The target was an ABC transporter domain-containing protein: MIDVRGLGVQAGEHWLFDGLDFEVEAGECAVIVGPNGVGKSTLLRCLYGTQTPQRGRVVVAGGKPDERDVSFRRKVSVLFDDSDFFAELTPLQHLELLEGSFGADLGDFDALLADAGLAERAKVTAGKFSAGQRRRLLLLGATARPHDVLLLDEPERALDVAGKEWLTSLIKRSTDAGAAVVVATHHPPLLEAADSTLELW

The starting design was a 65-residue minibinder: MIQFLPFTLEELKKAKKLFKKYAKIVLKLYEKYKKKGDLKKFLKVIKKAINQNRPEIVEEYLKLD

The site combined hydrophobic target residues (Phe86 and Leu89 in a loop, Leu97, Leu98 and Leu137 in helices) with charged ones, including Glu67, Arg68, Arg73, Asp84 and Glu96. The binder met it with an N-terminal loop and three helices.

All structures and outcomes here were computed rather than measured, with changes in binding reflecting how a model judged each interface. Each mutant was compared with its parent, the best design up to that point.

## Mutant 1: Phe7Asp

The predicted change in binding for Phe7Asp was a large decrease. In the parent, this loop residue made a backbone hydrogen bond to target Arg73. The mutant could not be placed reliably on the target, so its contacts offered no explanation, and Phe7 stayed.

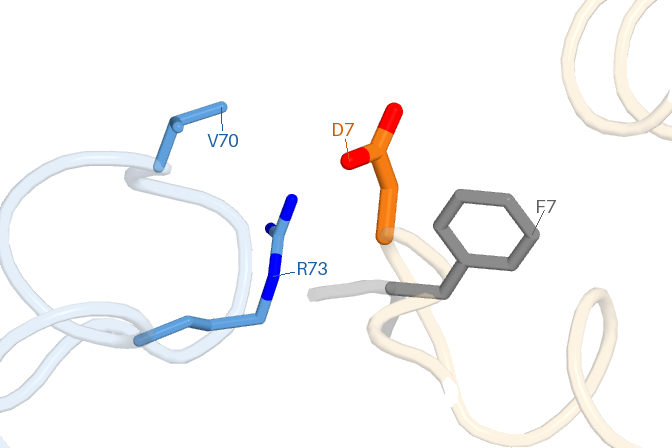
Phe7Asp, overlaid on the parent's pose, with the old side chain gray, the new one orange and target Val70 and Arg73 blue. Only one of the repeated predictions is pictured each time, with dashes for its possible hydrogen bonds; some don't hold up in repeat predictions, and the text doesn't count them.

## Mutant 2: Thr8Asp and Tyr30Phe

The binder with Thr8Asp and Tyr30Phe was predicted to outbind its parent, and both edits were carried forward. In the loop, Thr8 had touched target Glu67 and Arg68; Asp8 touched only the oppositely charged Arg68. In helix 2, removing the tyrosine hydroxyl cost a hydrogen bond to target Glu96, but the ring lay against Glu96, Leu97 and Gly100. This mutant alone could not divide the credit.

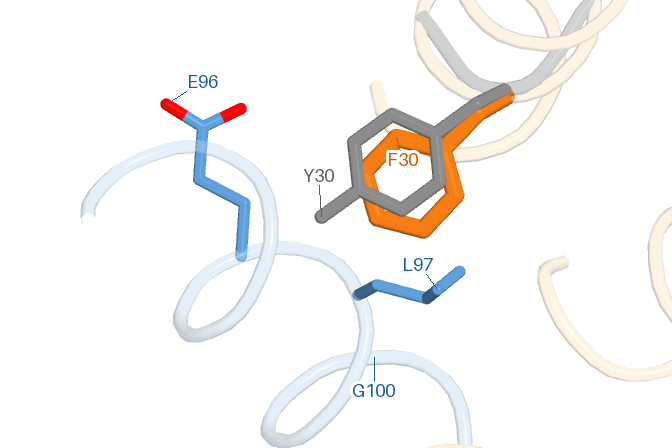
Tyr30Phe beside target Glu96, Leu97 and Gly100, with the old binder overlaid on the new pose.

## Mutant 3: Lys21Glu

The Lys21Glu mutant was modelled to bind worse and was dropped. Neither side chain at this helix 1 position held a lasting contact with the target. Binder Gln3 lost a hydrogen bond to target Ser77, but the contacts did not show how the charge reversal could cause that.

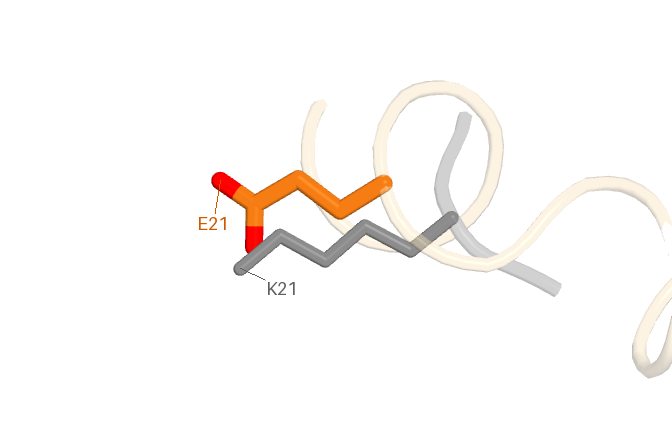
Lys21Glu, with no target residue near enough to draw.

## Mutant 4: Ile2Tyr and Phe30Ile

Following Ile2Tyr and Phe30Ile, the complex was predicted to be far less stable, and neither edit was kept. In the loop, Tyr2 retained contact with target Asp84 and Phe86, reached Phe85 and added a hydrogen bond to Asp84. Binder Ile30 held target Leu97 but lost Glu96 and Gly100. Either edit could have been responsible.

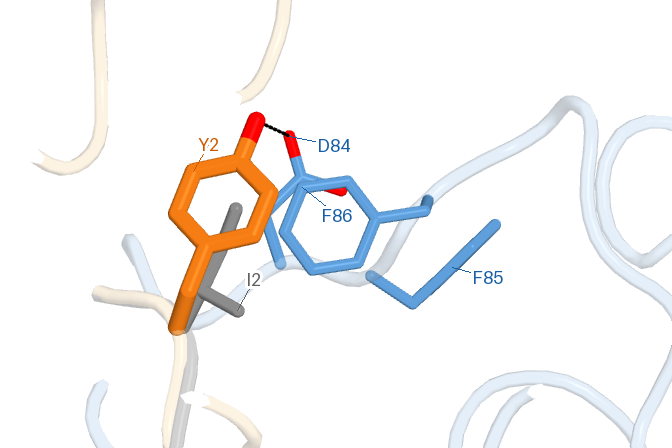
Ile2Tyr with target Asp84, Phe85 and Phe86.

## Mutant 5: Phe30Ala

Phe30Ala brought a large decrease in computed binding and was discarded. Alanine lost all the ring's contacts with target Glu96, Leu97 and Gly100, and binder Gln3 lost hydrogen bonds to target Ser77 and Arg145. A methyl group was probably too short to bridge the gap between the helices.

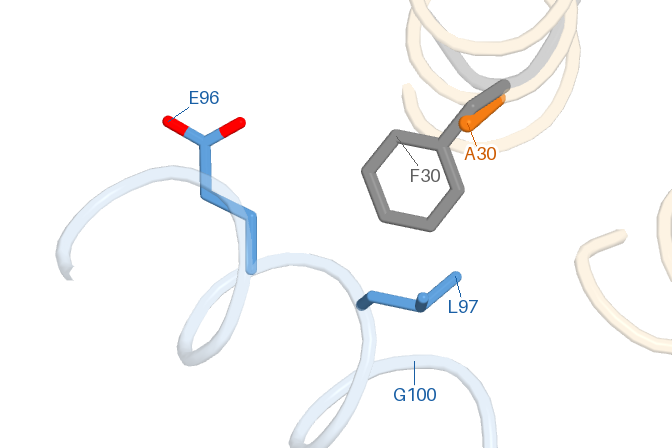
Phe30Ala with target Glu96, Leu97 and Gly100.

## Mutant 6: Phe19Tyr

The binder with Phe19Tyr fell far short of the parent in predicted binding, so Phe19 stayed. From helix 1, phenylalanine had nestled among target Phe86, Leu89 and Leu97; tyrosine kept only Phe86. Burying a hydroxyl without a partner is costly, which may explain why this oily patch suited the plain ring.

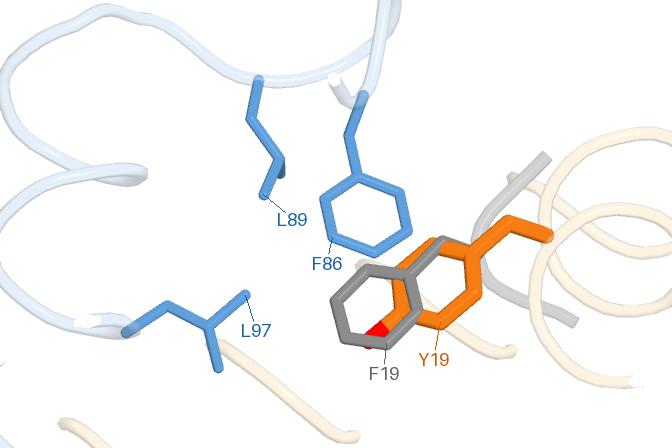
Phe19Tyr with target Phe86, Leu89 and Leu97.

## Mutant 7: Met1His

The Met1His mutant was expected to bind worse and was set aside. At the binder's N-terminus, histidine preserved methionine's contacts with target Tyr48, Val78 and Phe80 and its backbone hydrogen bonds with Asp82 and Asp84. The cost may have arisen further along the loop, where Gln3 lost its bond to target Ser77, and binder Pro6 left target Arg74 and Phe102.

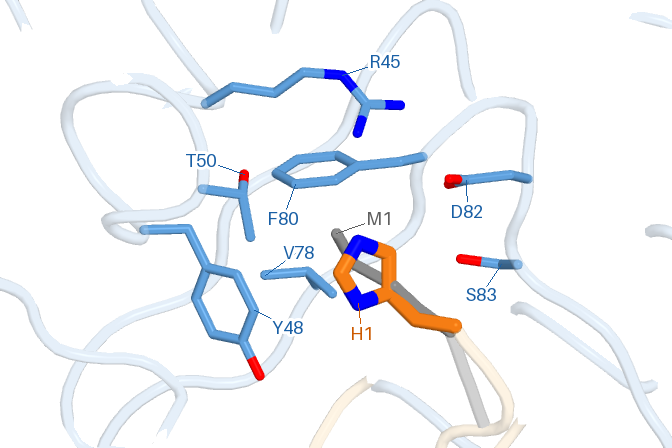
Met1His with target residues including Tyr48, Val78, Phe80 and Asp82.

## Mutant 8: Asp8Thr

After Asp8Thr, the modelled complex was less stable, so Asp8 remained. The restored threonine touched target Glu67 instead of Arg68, and binder Met1 lost target Val78 and Phe80. This reversal isolated one edit from mutant 2: aspartate helped in its own right, plausibly through attraction to the arginine.

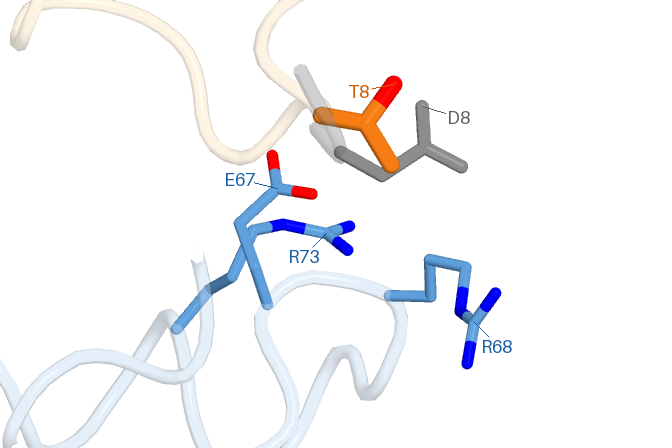
Asp8Thr with target Glu67, Arg68 and Arg73.

## Mutant 9: Ile2Phe and Asp8Thr

For Ile2Phe with Asp8Thr, predicted binding decreased, and the parent stood. Binder Phe2 lost isoleucine's contacts with target Asp84 and Phe86, while Thr8 stayed against target Arg68 without a complementary charge. Because Asp8Thr was unfavorable alone, the loss could not be pinned on phenylalanine.

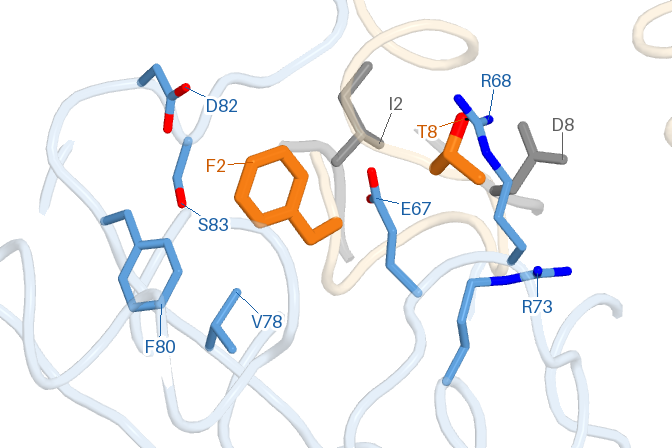
Ile2Phe and Asp8Thr with target residues including Glu67, Arg68, Val78 and Phe80.

## Mutant 10: Pro6Val

The binder with Pro6Val surpassed the parent in predicted binding and replaced it. Valine kept this loop position's contacts with target Arg74, Ser101 and Phe102 and added a backbone hydrogen bond to Ser101. Binder Gln3 also paired its backbone with target Asp84, though it lost Ser77. Replacing proline frees a backbone NH and loosens the chain, and either may have helped.

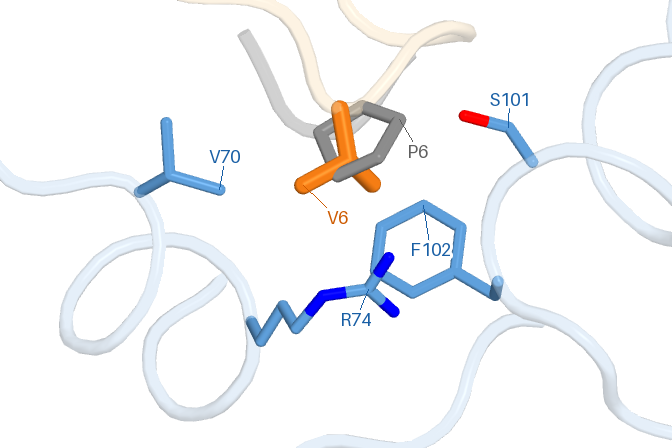
Pro6Val with target Val70, Arg74, Ser101 and Phe102.

## Mutant 11: Lys34Ile

The Lys34Ile mutant was computed to bind far worse and was dropped. Both residues reached target Glu96 from helix 2, but only lysine formed a salt bridge. The charge pairing therefore seemed to matter more than simple contact.

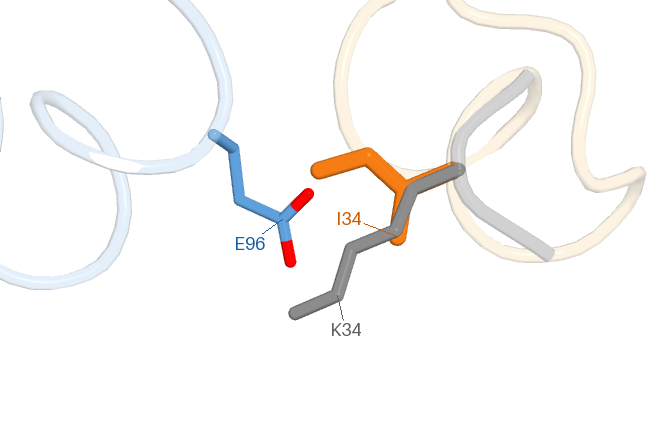
Lys34Ile with target Glu96.

## Mutant 12: Lys16Glu

Following Lys16Glu, the predicted complex was less stable, and Lys16 was retained. Its salt bridge from helix 1 to target Asp84 gave way to neighboring negative charges, which presumably repelled each other. Binder Phe19 also slipped off target Leu89.

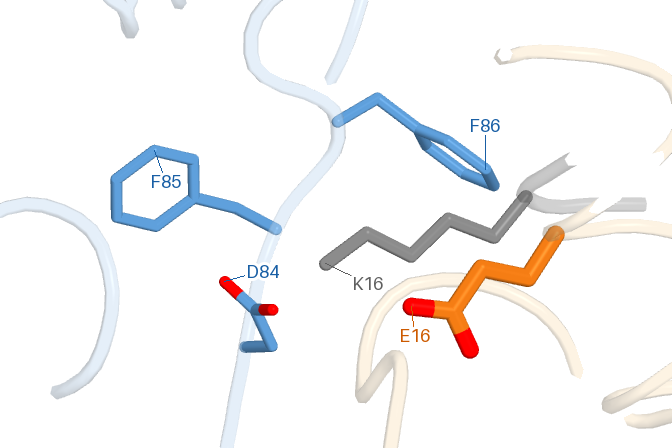
Lys16Glu with target Asp84, Phe85 and Phe86.

## Mutant 13: Met1Leu

Met1Leu increased predicted binding and was carried forward. Methionine had made backbone hydrogen bonds with target Asp82 and Asp84; leucine instead rested on Asp84 and Phe86, formerly the partners of binder Ile2. Ile2 in turn paired its backbone with target Asp84 and reached His94 and Leu137. The loop appeared to have slid by one residue, so the benefit may have come from reseating it.

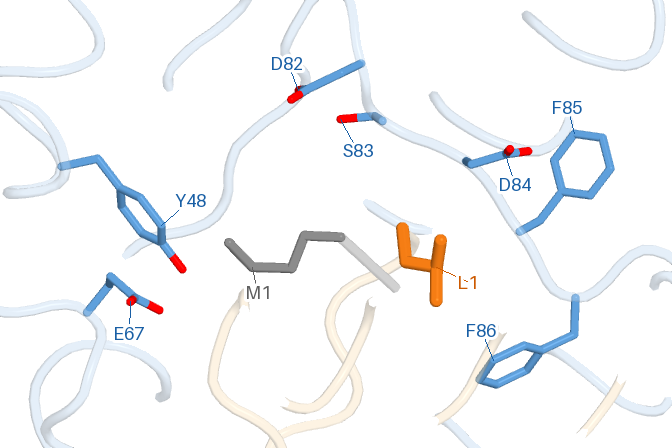
Met1Leu with target residues including Asp82, Asp84 and Phe86.

## Mutant 14: Leu1Met and Lys44Asn

The binder with Leu1Met and Lys44Asn was predicted to underperform the parent and was discarded. Met1 and Ile2 resumed their earlier contacts, giving up Ile2's hold on target His94 and Leu137. Position 44, in helix 3, had no persistent target contact with either residue. That made the loop's reversal the likelier cause, though Lys44Asn was not tested alone.

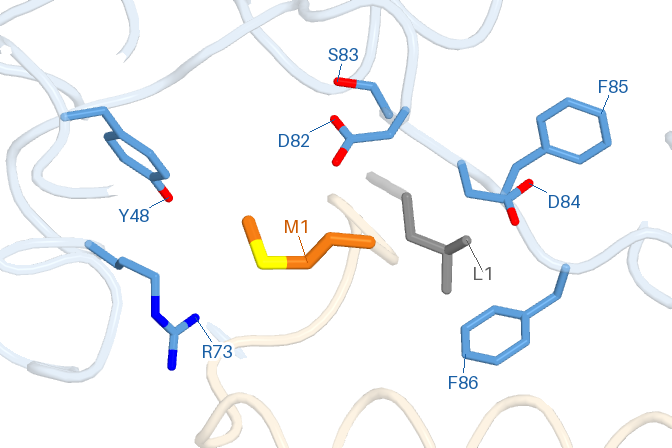
Leu1Met with target residues including Asp82, Asp84 and Phe86.

## Mutant 15: Phe30Met

The Phe30Met mutant was modelled to bind far worse and was rejected. Methionine kept target Gln93 and Leu97 and added Glu96, so local contacts did not explain the loss. Farther away, binder Ile2 lost target His94 and its backbone bond with Asp84. A rigid ring may have positioned the binder better than a flexible chain.

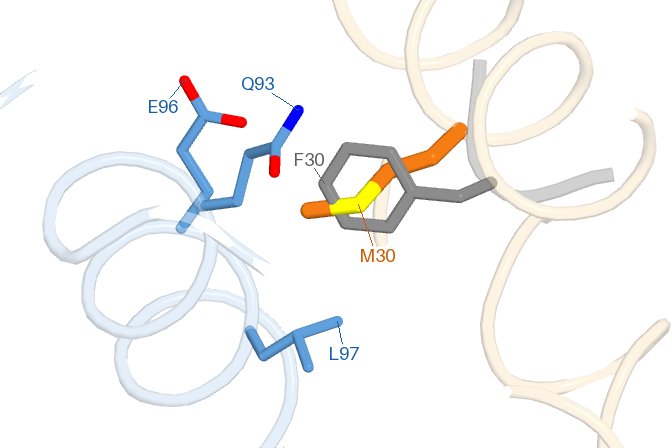
Phe30Met with target Gln93, Glu96 and Leu97.

## The resulting design

The best design was mutant 13, carrying Met1Leu, Pro6Val, Thr8Asp and Tyr30Phe: LIQFLVFDLEELKKAKKLFKKYAKIVLKLFEKYKKKGDLKKFLKVIKKAINQNRPEIVEEYLKLD

It was predicted to bind far better than the starting design, with a confidently modelled interface.

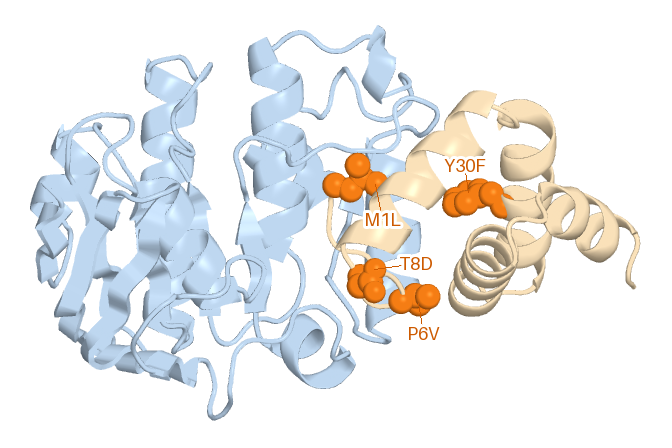
The final complex, with the target pale blue, the binder pale orange and side chains that differ from the start as orange spheres.

Against this target, the predictions favored a largely hydrophobic N-terminal loop secured by backbone hydrogen bonds. Binder Leu1 lay on target Phe86, binder Ile2 reached target His94 and Leu137, and the unedited Gln3 hydrogen-bonded to target Tyr48, Ser77 and Arg145. Valine was preferred to proline at position 6, although binder Leu5 finally held its former contacts, and aspartate was preferred to threonine at position 8, beside target Arg68.

On the binder's helices, the predictions favored phenylalanine at 19, against target Phe86 and Leu89, and at 30, against target Leu97, with lysines at 16 and 34 pairing with target Asp84 and Glu96. They disfavored removing those positive charges, adding a hydroxyl at 19, placing a small or flexible side chain at 30, using histidine at 1, and introducing an acid at 7 or 21.